D,D-heptose 1,7-bisphosphate phosphatase is a bacterial enzyme that removes a phosphate from a seven-carbon sugar. The site considered here spans several helices and loops, mixing charged side chains, many of them arginines, with aromatic and aliphatic ones.

The target sequence was: MKRPVVFLDRDGTINEEVGYLNHLSRFRLLPRAAEGIRLLKEAGFAVVVITNQSGIARGFFPKTLVEEVHALMQELLAREGATLDGIYYCPHHPDEGCYCRKPRPGLVERAAQELGLDLCRAYVVGDRFTDLQLAKNINAKGVLVLTGYGRGEHLYYLPRLGLKPDLVAEDLFEAAQKIISHENLNR

The starting design was a 65-residue minibinder: NREEDFKEIRKEVFEELKSKGFEFKEDRFDDYYYDFKDVTKNMNKSKEELKKIFRELMEYRLGRR

The predicted pose of the binder on its target:
Amino acid sequence: MKRPVVFLDRDGTINEEVGYLNHLSRFRLLPRAAEGIRLLKEAGFAVVVITNQSGIARGFFPKTLVEEVHALMQELLAREGATLDGIYYCPHHPDEGCYCRKPRPGLVERAAQELGLDLCRAYVVGDRFTDLQLAKNINAKGVLVLTGYGRGEHLYYLPRLGLKPDLVAEDLFEAAQKIISHENLNR
Amino acid sequence: NREEDFKEIRKEVFEELKSKGFEFKEDRFDDYYYDFKDVTKNMNKSKEELKKIFRELMEYRLGRR
């Protein structure tokens, strides 16, 4: 049967938000991110990364750097017993009108098809309003983490945009705890 | 058309923020602009409403925090 899924933003959710992550030395896992991912995996969720990387098309860094960052991310997570079921990214310039740049659902739809995911039991976790809009666009539950941009997004952006998260958490670990509890109550 | 509305919003807000003395890189401004456009383009709001919202969000984002 298809697995329930948590879609994670990368920057500001799994790793420190540093603006444009243009060198491996700038990559650092957030505290407890690996623990959160491990908890979700142990609870039976697929865990899939969905990230916009327009810096590729905008010439800020090459596609090979993004691939190296993702290899490093997986290595650091694995050292703490955490694994990802997939990593999907949009390399396009925002003006290209592609279907894959969040909050458009293209990467989610591709991941669901390729990995056998149950989008009726889906959560989107991120630190930005775009992640909450993605959750709405795919009828998933939206989870705002207060790492990265999340505190400012929660106070100032979301009210003005009329976006309300289903869950708010201090970080990815607390998000994982709340998601597991939420899914158990709605079975 | 709505694409032209967003081009005007970008231009007008960029110039307004520079004239008010906000310091920012154009690349960072455009990050916020494109995300805003993608989320709001299908909202039933006038150009003027969208411009006001974007200006307020940018002033928060770029203000001394």

All structures and outcomes described here were computed, with each design judged at its modelled interface, and none was measured. Each round made several swaps in the reference, meaning the best design so far. Swapped residues always belong to the binder, and the partners they touch belong to the target.

Round 1 made two swaps in the binder's second helix, Arg28→Tyr and Tyr34→Pro. Arg28 had hydrogen-bonded to Tyr149, while Tyr34 had rested against Pro94 and Asp95, with a hydrogen bond to the latter. The variant was expected to be a weaker binder and was set aside. Tyr28 lay against Phe60, and Pro34 kept only Pro94. Both hydrogen bonds were gone, and proline may also have strained the helix.

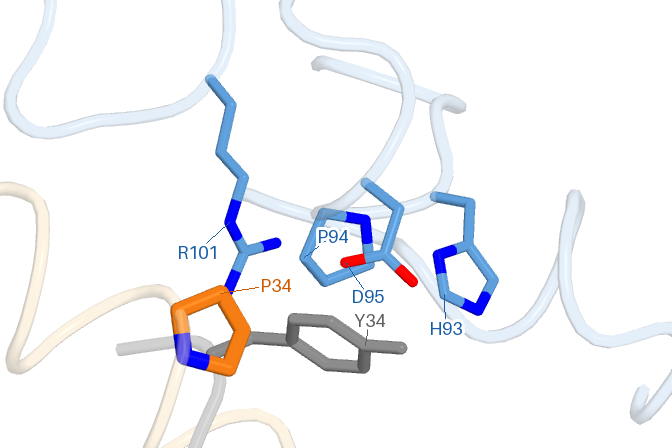
Tyr34→Pro near His93, Pro94, Asp95 and Arg101, with the old side chain gray, the new one orange and target residues blue. The close-ups each come from a single predicted structure, whose polar contacts are dashed; the text follows the consensus of the predictions, so the two can differ.

Round 2 tried Asp38→Glu in the second helix and Ile53→Leu in the third. Asp38 had formed salt bridges with Arg101 and Arg104 and touched Pro103, whereas Ile53 only grazed Arg160 and Leu161. This design was expected to be a much stronger binder, and it became the reference. Glu38 gave up Arg101 but kept its other contacts and also lay along Arg104, while Leu53 settled against Arg160. A longer acid and a differently branched hydrophobe probably fitted more snugly, though their contributions could not be separated.

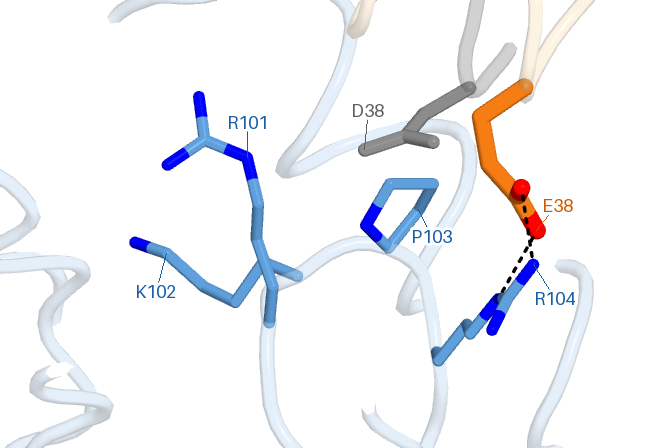
Asp38→Glu beside target Arg101, Pro103 and Arg104.

Round 3 combined Asp31→Tyr, Asp35→Trp, Leu53→Phe and Arg61→Asn. Asp31 had bonded to Tyr20 and Arg58, Asp35 had paired with Arg101 and Arg128, Leu53 had touched Arg160, and Arg61 had paired with Glu153. A much weaker binder was expected, so the reference stood. The variant could not be placed reliably on the target. Replacing two acids with bulky rings plausibly cost both charge pairing and fit.

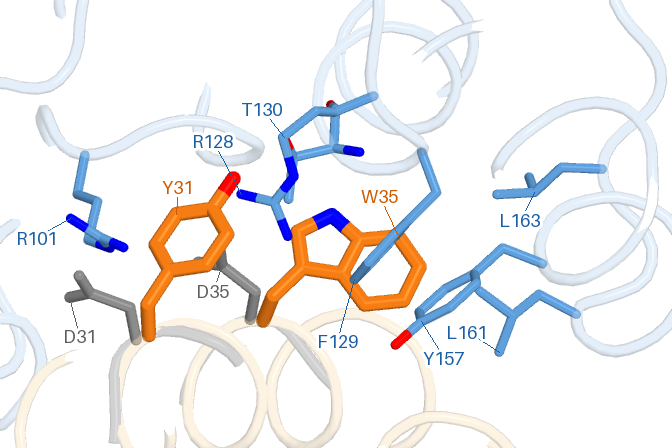
Asp35→Trp and Asp31→Tyr laid onto the reference pose, with target Arg101, Arg128, Phe129 and Thr130.

Round 4 paired Lys11→Glu, in the first helix and without a steady target contact, with Tyr34→Lys, where the ring had covered Pro94 and Asp95. The pair was expected to make a far weaker binder and was dropped. No dependable binding arrangement emerged, and the earlier contacts did not explain why.

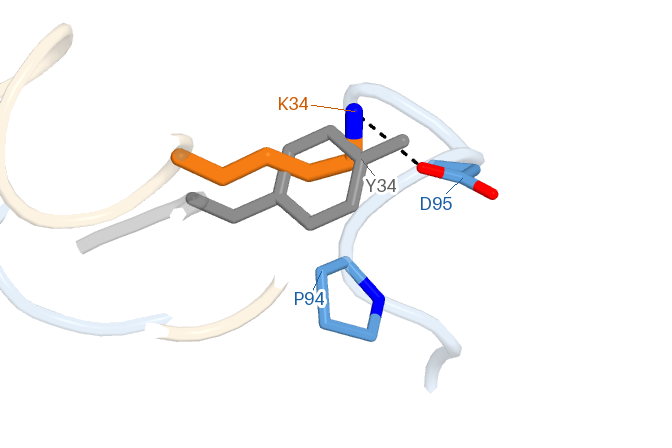
Tyr34→Lys next to target Pro94 and Asp95.

Round 5 introduced Tyr32→Asp, Tyr34→Lys, Met43→Leu and Arg61→Tyr. Tyr32 had only brushed Arg128 and Tyr149, Tyr34 lay on Pro94 and Asp95, and the loop residue Met43 touched Leu161. Arg61 had paired with Glu153 and touched Tyr149 and Tyr157, but sat near the like charge of Arg128. The result was expected to be a stronger binder, and all four swaps were carried forward.

Asp32 now formed a salt bridge with Arg128, Lys34 formed one with Asp95, and Leu43 retained Leu161. Tyr61 hydrogen-bonded to Arg128 and Glu153, and the binder's Arg28 picked up the target's Glu17. Offering Arg128 an acid while removing a nearby positive charge probably helped. Lys34 was evidently tolerable here, suggesting that the trouble in round 4 lay with Glu11 or with that combination.

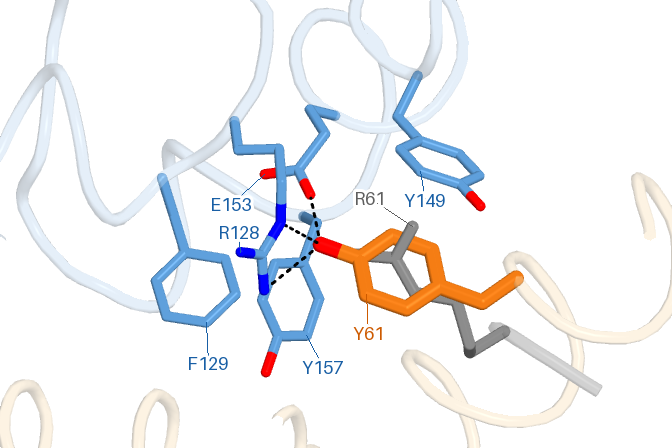
Arg61→Tyr among target Arg128, Tyr149, Glu153 and Tyr157.

Round 6 made the swaps Lys25→Asn, Asp27→Gly, Lys45→Met and Leu57→Met. Of the two loop lysines, Lys25 had no steady partner and Lys45 bonded to the backbone of Arg160. Asp27 had engaged Tyr20, Arg58 and Phe60, and Leu57 had rested on Phe129 and Tyr157. Expected to be a stronger binder, this variant took over as the reference. Asn25 lay against Tyr20 and Phe60, and Met57 extended its contacts to Leu161, as the binder's Leu53 also did. Gly27 and Met45 made little contact. Fuller hydrophobic coverage, and two fewer lysines facing an arginine-rich site, may have outweighed the lost bonds.

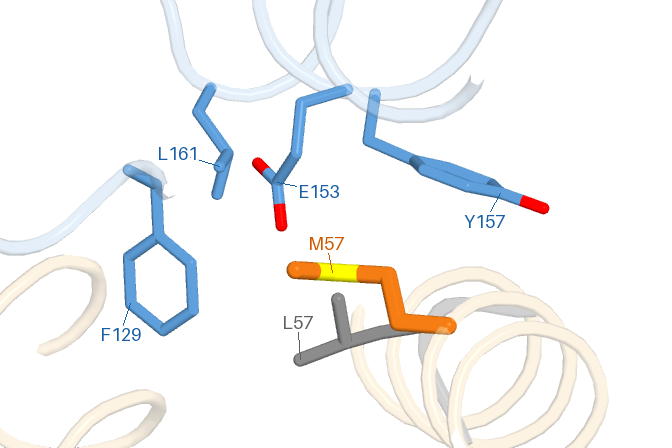
Leu57→Met beside target Phe129, Tyr157 and Leu161.

Round 7 tested Asp30→Glu, Asp35→Ser, Glu38→Thr and Tyr61→Gly. The three acids had paired with Arg58, Arg101 and Arg104 respectively, and Tyr61 had nestled among Arg128, Tyr149 and Glu153. This version was expected to be a far weaker binder and was not kept. Its position on the target was uncertain, perhaps because two salt bridges and an aromatic anchor were removed together.

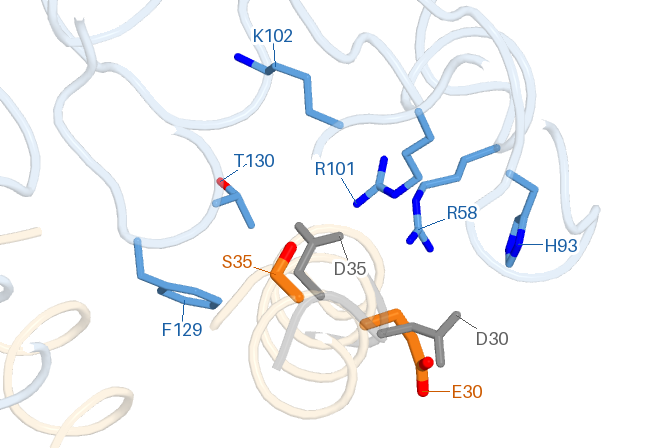
Asp35→Ser and Asp30→Glu with target Arg58, Arg101, Phe129 and Thr130.

Round 8 altered the second helix with Asp30→Gln, Asp32→Tyr, Glu38→Trp and Val39→Gln. These acids had met Arg58, Arg128 and Arg104, while Val39 had touched Phe129 and Gln133. The reference held, since a much weaker binder was expected. The model found no convincing placement. Neutralizing three acids probably removed much of the attraction to the target's arginines.

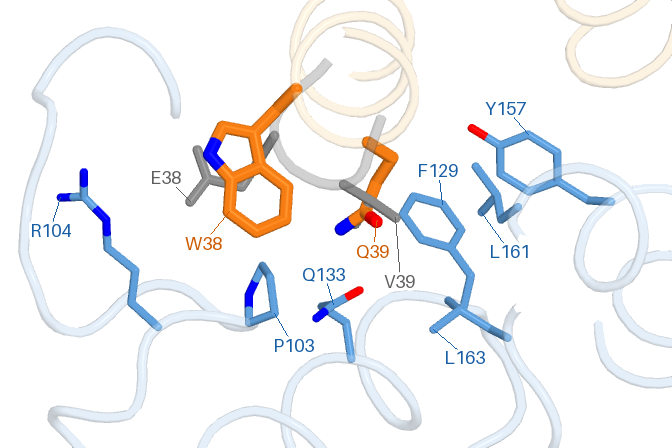
Val39→Gln and Glu38→Trp near target Pro103, Arg104, Phe129 and Gln133.

Round 9 brought Arg28→Glu and Arg55→Leu. Arg28 had formed a salt bridge with Glu17, lain along Gly19 and Tyr20, and made a backbone hydrogen bond with Tyr20. Arg55, in the third helix, had no regular partner. The design was expected to be a substantially weaker binder and was discarded. Glu28 merely touched Tyr20, Leu55 found no partner, and the binder's Asn25 lost Tyr20 and Phe60. An acid near Glu17 was the likely problem, so adding negative charge did not seem to suit every part of this site.

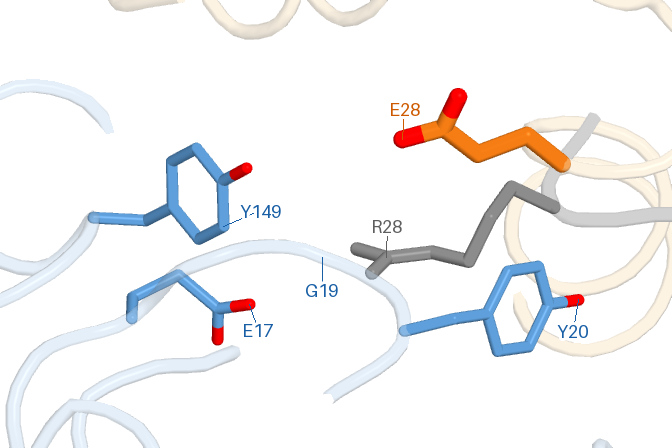
Arg28→Glu facing target Glu17, Gly19 and Tyr20.

Round 10 examined Leu43→Glu and Tyr60→Ile. Leu43 had rested on Leu161, while Tyr60, in the third helix, had lain against Tyr149, Gly152 and Tyr157 and bonded to the backbone of the first two. The expectation was a much weaker binder, and neither swap was retained. Glu43 hardly reached Leu161, and Ile60 touched only Tyr156. Isoleucine lacks tyrosine's flat ring and hydroxyl, and glutamate is a poor partner for leucine, so both swaps may have hurt.

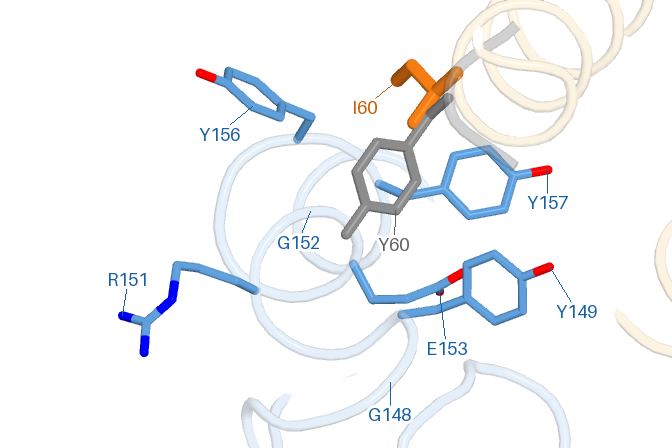
Tyr60→Ile near target Tyr149, Gly152, Tyr156 and Tyr157.

Round 11 joined Asp31→Asn, Asp32→Arg, Met45→Glu and Glu56→Asp. Asp31 had paired with Arg58 and Arg101 and hydrogen-bonded to Tyr20 and Ser54, and Asp32 had paired with Arg128. Met45 had skimmed Arg160, with which Glu56 formed a salt bridge. Together they were expected to yield a far weaker binder, leaving the reference unchanged. The binder shifted on the target: Asn31 made hydrogen bonds but no salt bridges, Arg32 faced the like charge of Arg128, and the shorter Asp56 lost Arg160. Glu45 did pair with Arg160, but this apparently could not compensate.

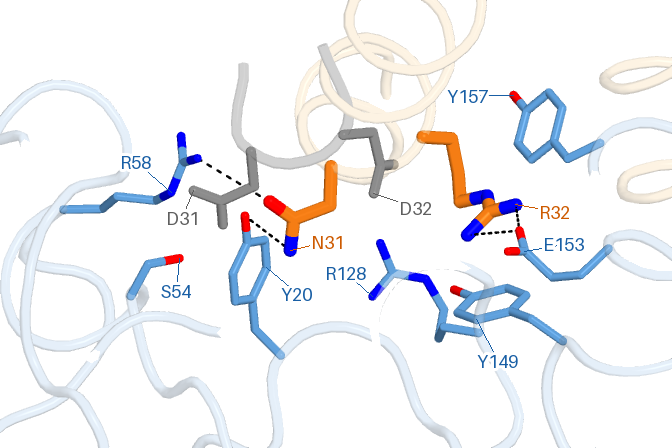
Asp31→Asn and Asp32→Arg with target Tyr20, Ser54, Arg58 and Arg128.

Round 12 used Asp30→Phe, Val39→Ile, Leu43→Phe and Leu53→Arg. Asp30 had paired with Arg58, Val39 had touched Phe129 and Gln133, and both leucines had met Leu161, with Leu53 also against Tyr157 and Arg160. A much weaker binder was expected, and the swaps were abandoned. No trustworthy complex was predicted. Crowding, a lost salt bridge and a new positive charge near Arg160 were all possible causes.

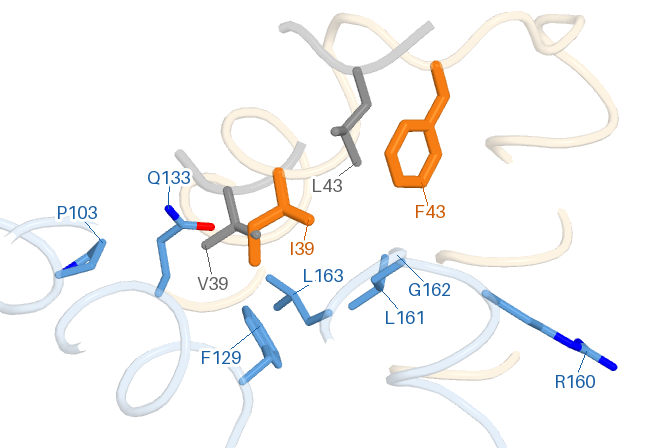
Val39→Ile and Leu43→Phe near target Phe129, Gln133 and Leu161.

Round 13 consisted of Arg28→Trp, Asp32→Asn, Asp35→Asn and Lys52→Gln. The first three positions had formed salt bridges with Glu17, Arg128 and Arg101 respectively, while Lys52 had sat near the like charge of Arg160. This one was expected to be a weaker binder and did not replace the reference. Trp28 kept Tyr20 but lost Glu17, the asparagines hydrogen-bonded to the same arginines as before, and Gln52 had no steady contact. The amides seemed to preserve the geometry while giving up the attraction of a full charge.

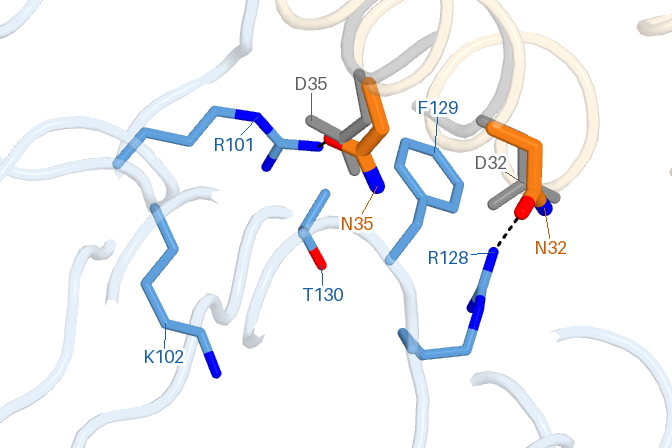
Asp35→Asn and Asp32→Asn beside target Arg101, Arg128, Phe129 and Thr130.

Round 14 applied Asp31→Tyr, Phe36→Tyr, Leu53→Phe and Met57→Arg. Asp31 had linked Tyr20, Ser54, Arg58 and Arg101, and Phe36 had only grazed Phe129 and Leu161. Leu53 and Met57 had both covered Tyr157 and Leu161. The variant was expected to be a far weaker binder and was set aside. As in round 3, which shared Tyr31 and Phe53, its placement was unreliable. Tyrosine probably could not reproduce the polar network of Asp31, and Arg57 would have put a charge on a hydrophobic patch.

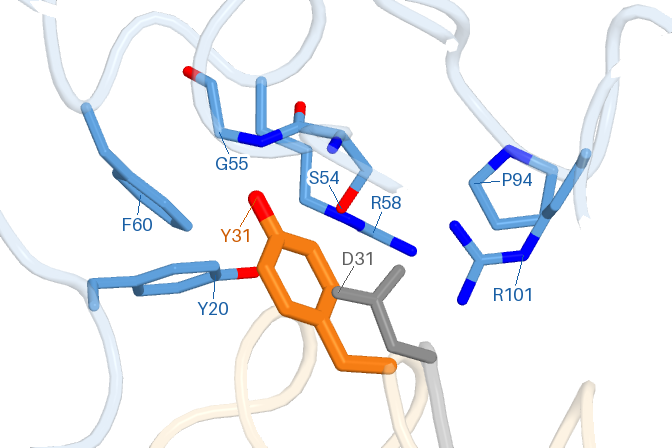
Asp31→Tyr laid onto the reference pose, with target Tyr20, Ser54, Arg58 and Arg101.

Round 15 coupled Arg28→Glu, at the position paired with Glu17, with Arg64→Leu in the third helix. Arg64 had bonded to the backbone of Gly148 and touched Tyr149. With a much weaker binder expected, the reference stayed. Glu28 scarcely reached Tyr20, and Leu64 kept Tyr149 but could not supply the hydrogen bond. Both losses may have counted.

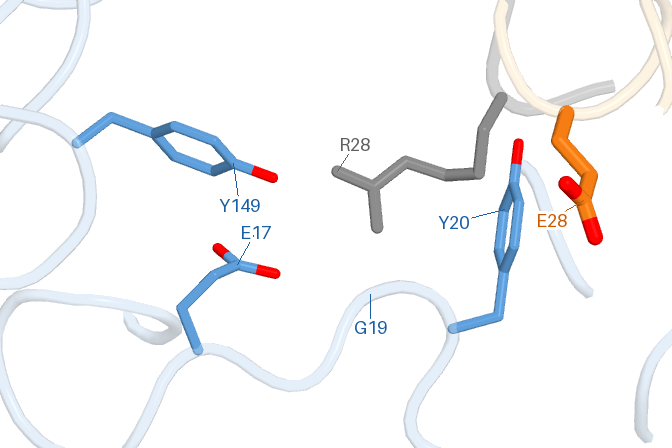
Arg28→Glu with target Glu17, Gly19, Tyr20 and Tyr149.

Round 16 set Arg28→Glu alongside Glu59→Met. Arg28 had held Glu17, Gly19 and Tyr20, whereas Glu59, in the third helix, had no lasting contact. This pair was expected to give a far weaker binder and was not adopted. Met59 also lacked a partner, Glu28 made only glancing contact with Tyr20, and the binder's Asn25 again came away. Similar results with three different companion swaps pointed to Glu28 as the likely cause.

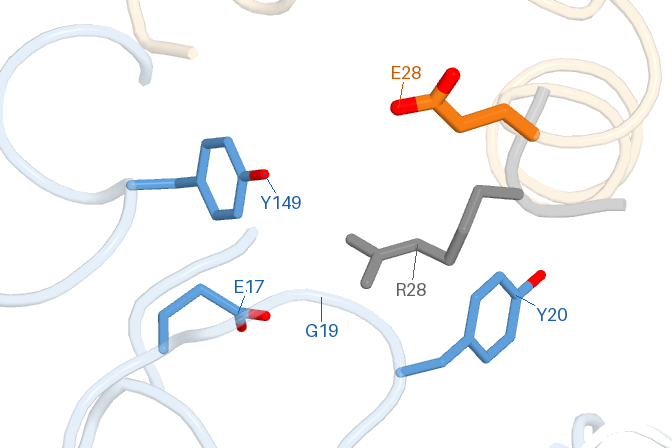
Arg28→Glu near target Glu17, Gly19 and Tyr20.

Round 17 tried Arg28→Lys, Asp31→Thr, Phe36→Asn and Tyr60→Glu. Arg28 had paired with Glu17, and Asp31 with Arg58 and Arg101. Phe36 had lightly touched Phe129 and Leu161, while Tyr60 had lain against Tyr149, Gly152 and Tyr157. The design was expected to be a much weaker binder and was dropped. It had no well-defined position on the target. Losing the acid at 31 and the ring at 60 could explain this, so whether lysine could serve at 28 remained open.

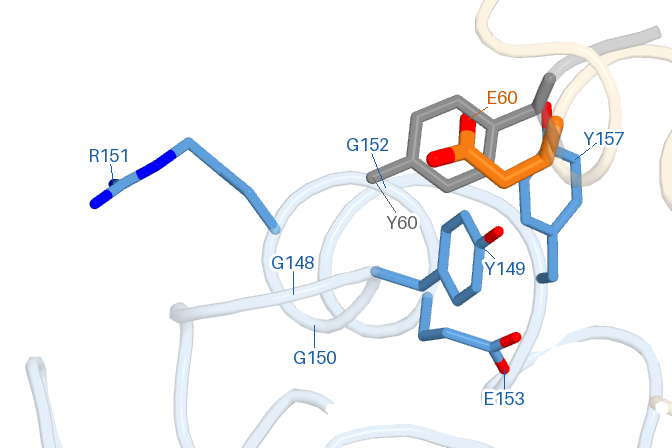
Tyr60→Glu laid onto the reference pose, with target Tyr149, Gly152, Glu153 and Tyr157.

The best design overall came from round 6 and carried the swaps of rounds 2, 5 and 6. Its interface was predicted with confidence, and it was expected to be a much stronger binder than the starting design.

Its sequence was: NREEDFKEIRKEVFEELKSKGFEFNEGRFDDDYKDFKEVTKNLNMSKEELKKLFREMMEYYLGRR

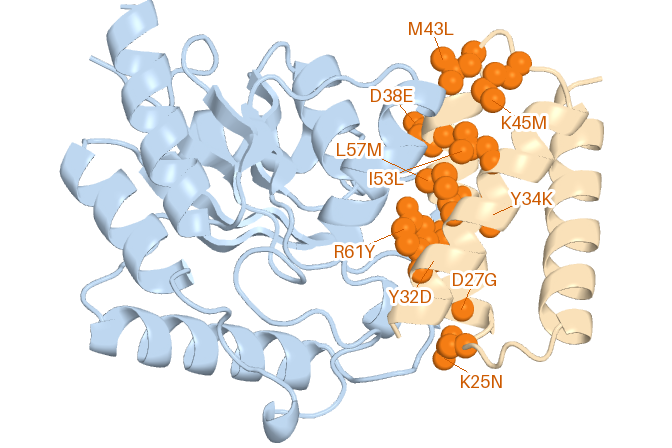
The final complex, with the target pale blue, the binder pale orange and side chains that differ from the start as orange spheres.

Although swaps were never tested singly, the predictions favored a row of acids along the binder's second helix. Asp30, Asp31, Asp32, Asp35 and Glu38 together met the target's Arg58, Arg101, Arg128 and Arg104. Positive charge suited the positions facing target acids, with Arg28 at Glu17 and Lys34 at Asp95.

The predictions also favored aliphatic side chains at binder positions 39, 43, 53 and 57, covering the target's Phe129, Tyr157 and Leu161. Tyrosines at 60 and 61 supplied both ring contact and hydrogen bonds around the target's Tyr149, Gly152 and Glu153, flanked by the binder's Glu56 reaching Arg160 and its Arg64 reaching the Gly148 backbone.

The clearest thing to avoid was an acid at binder position 28. The predictions also went against designs that neutralized or reversed the acidic row, placed charges or bulky rings at the aliphatic positions, or removed either tyrosine ring.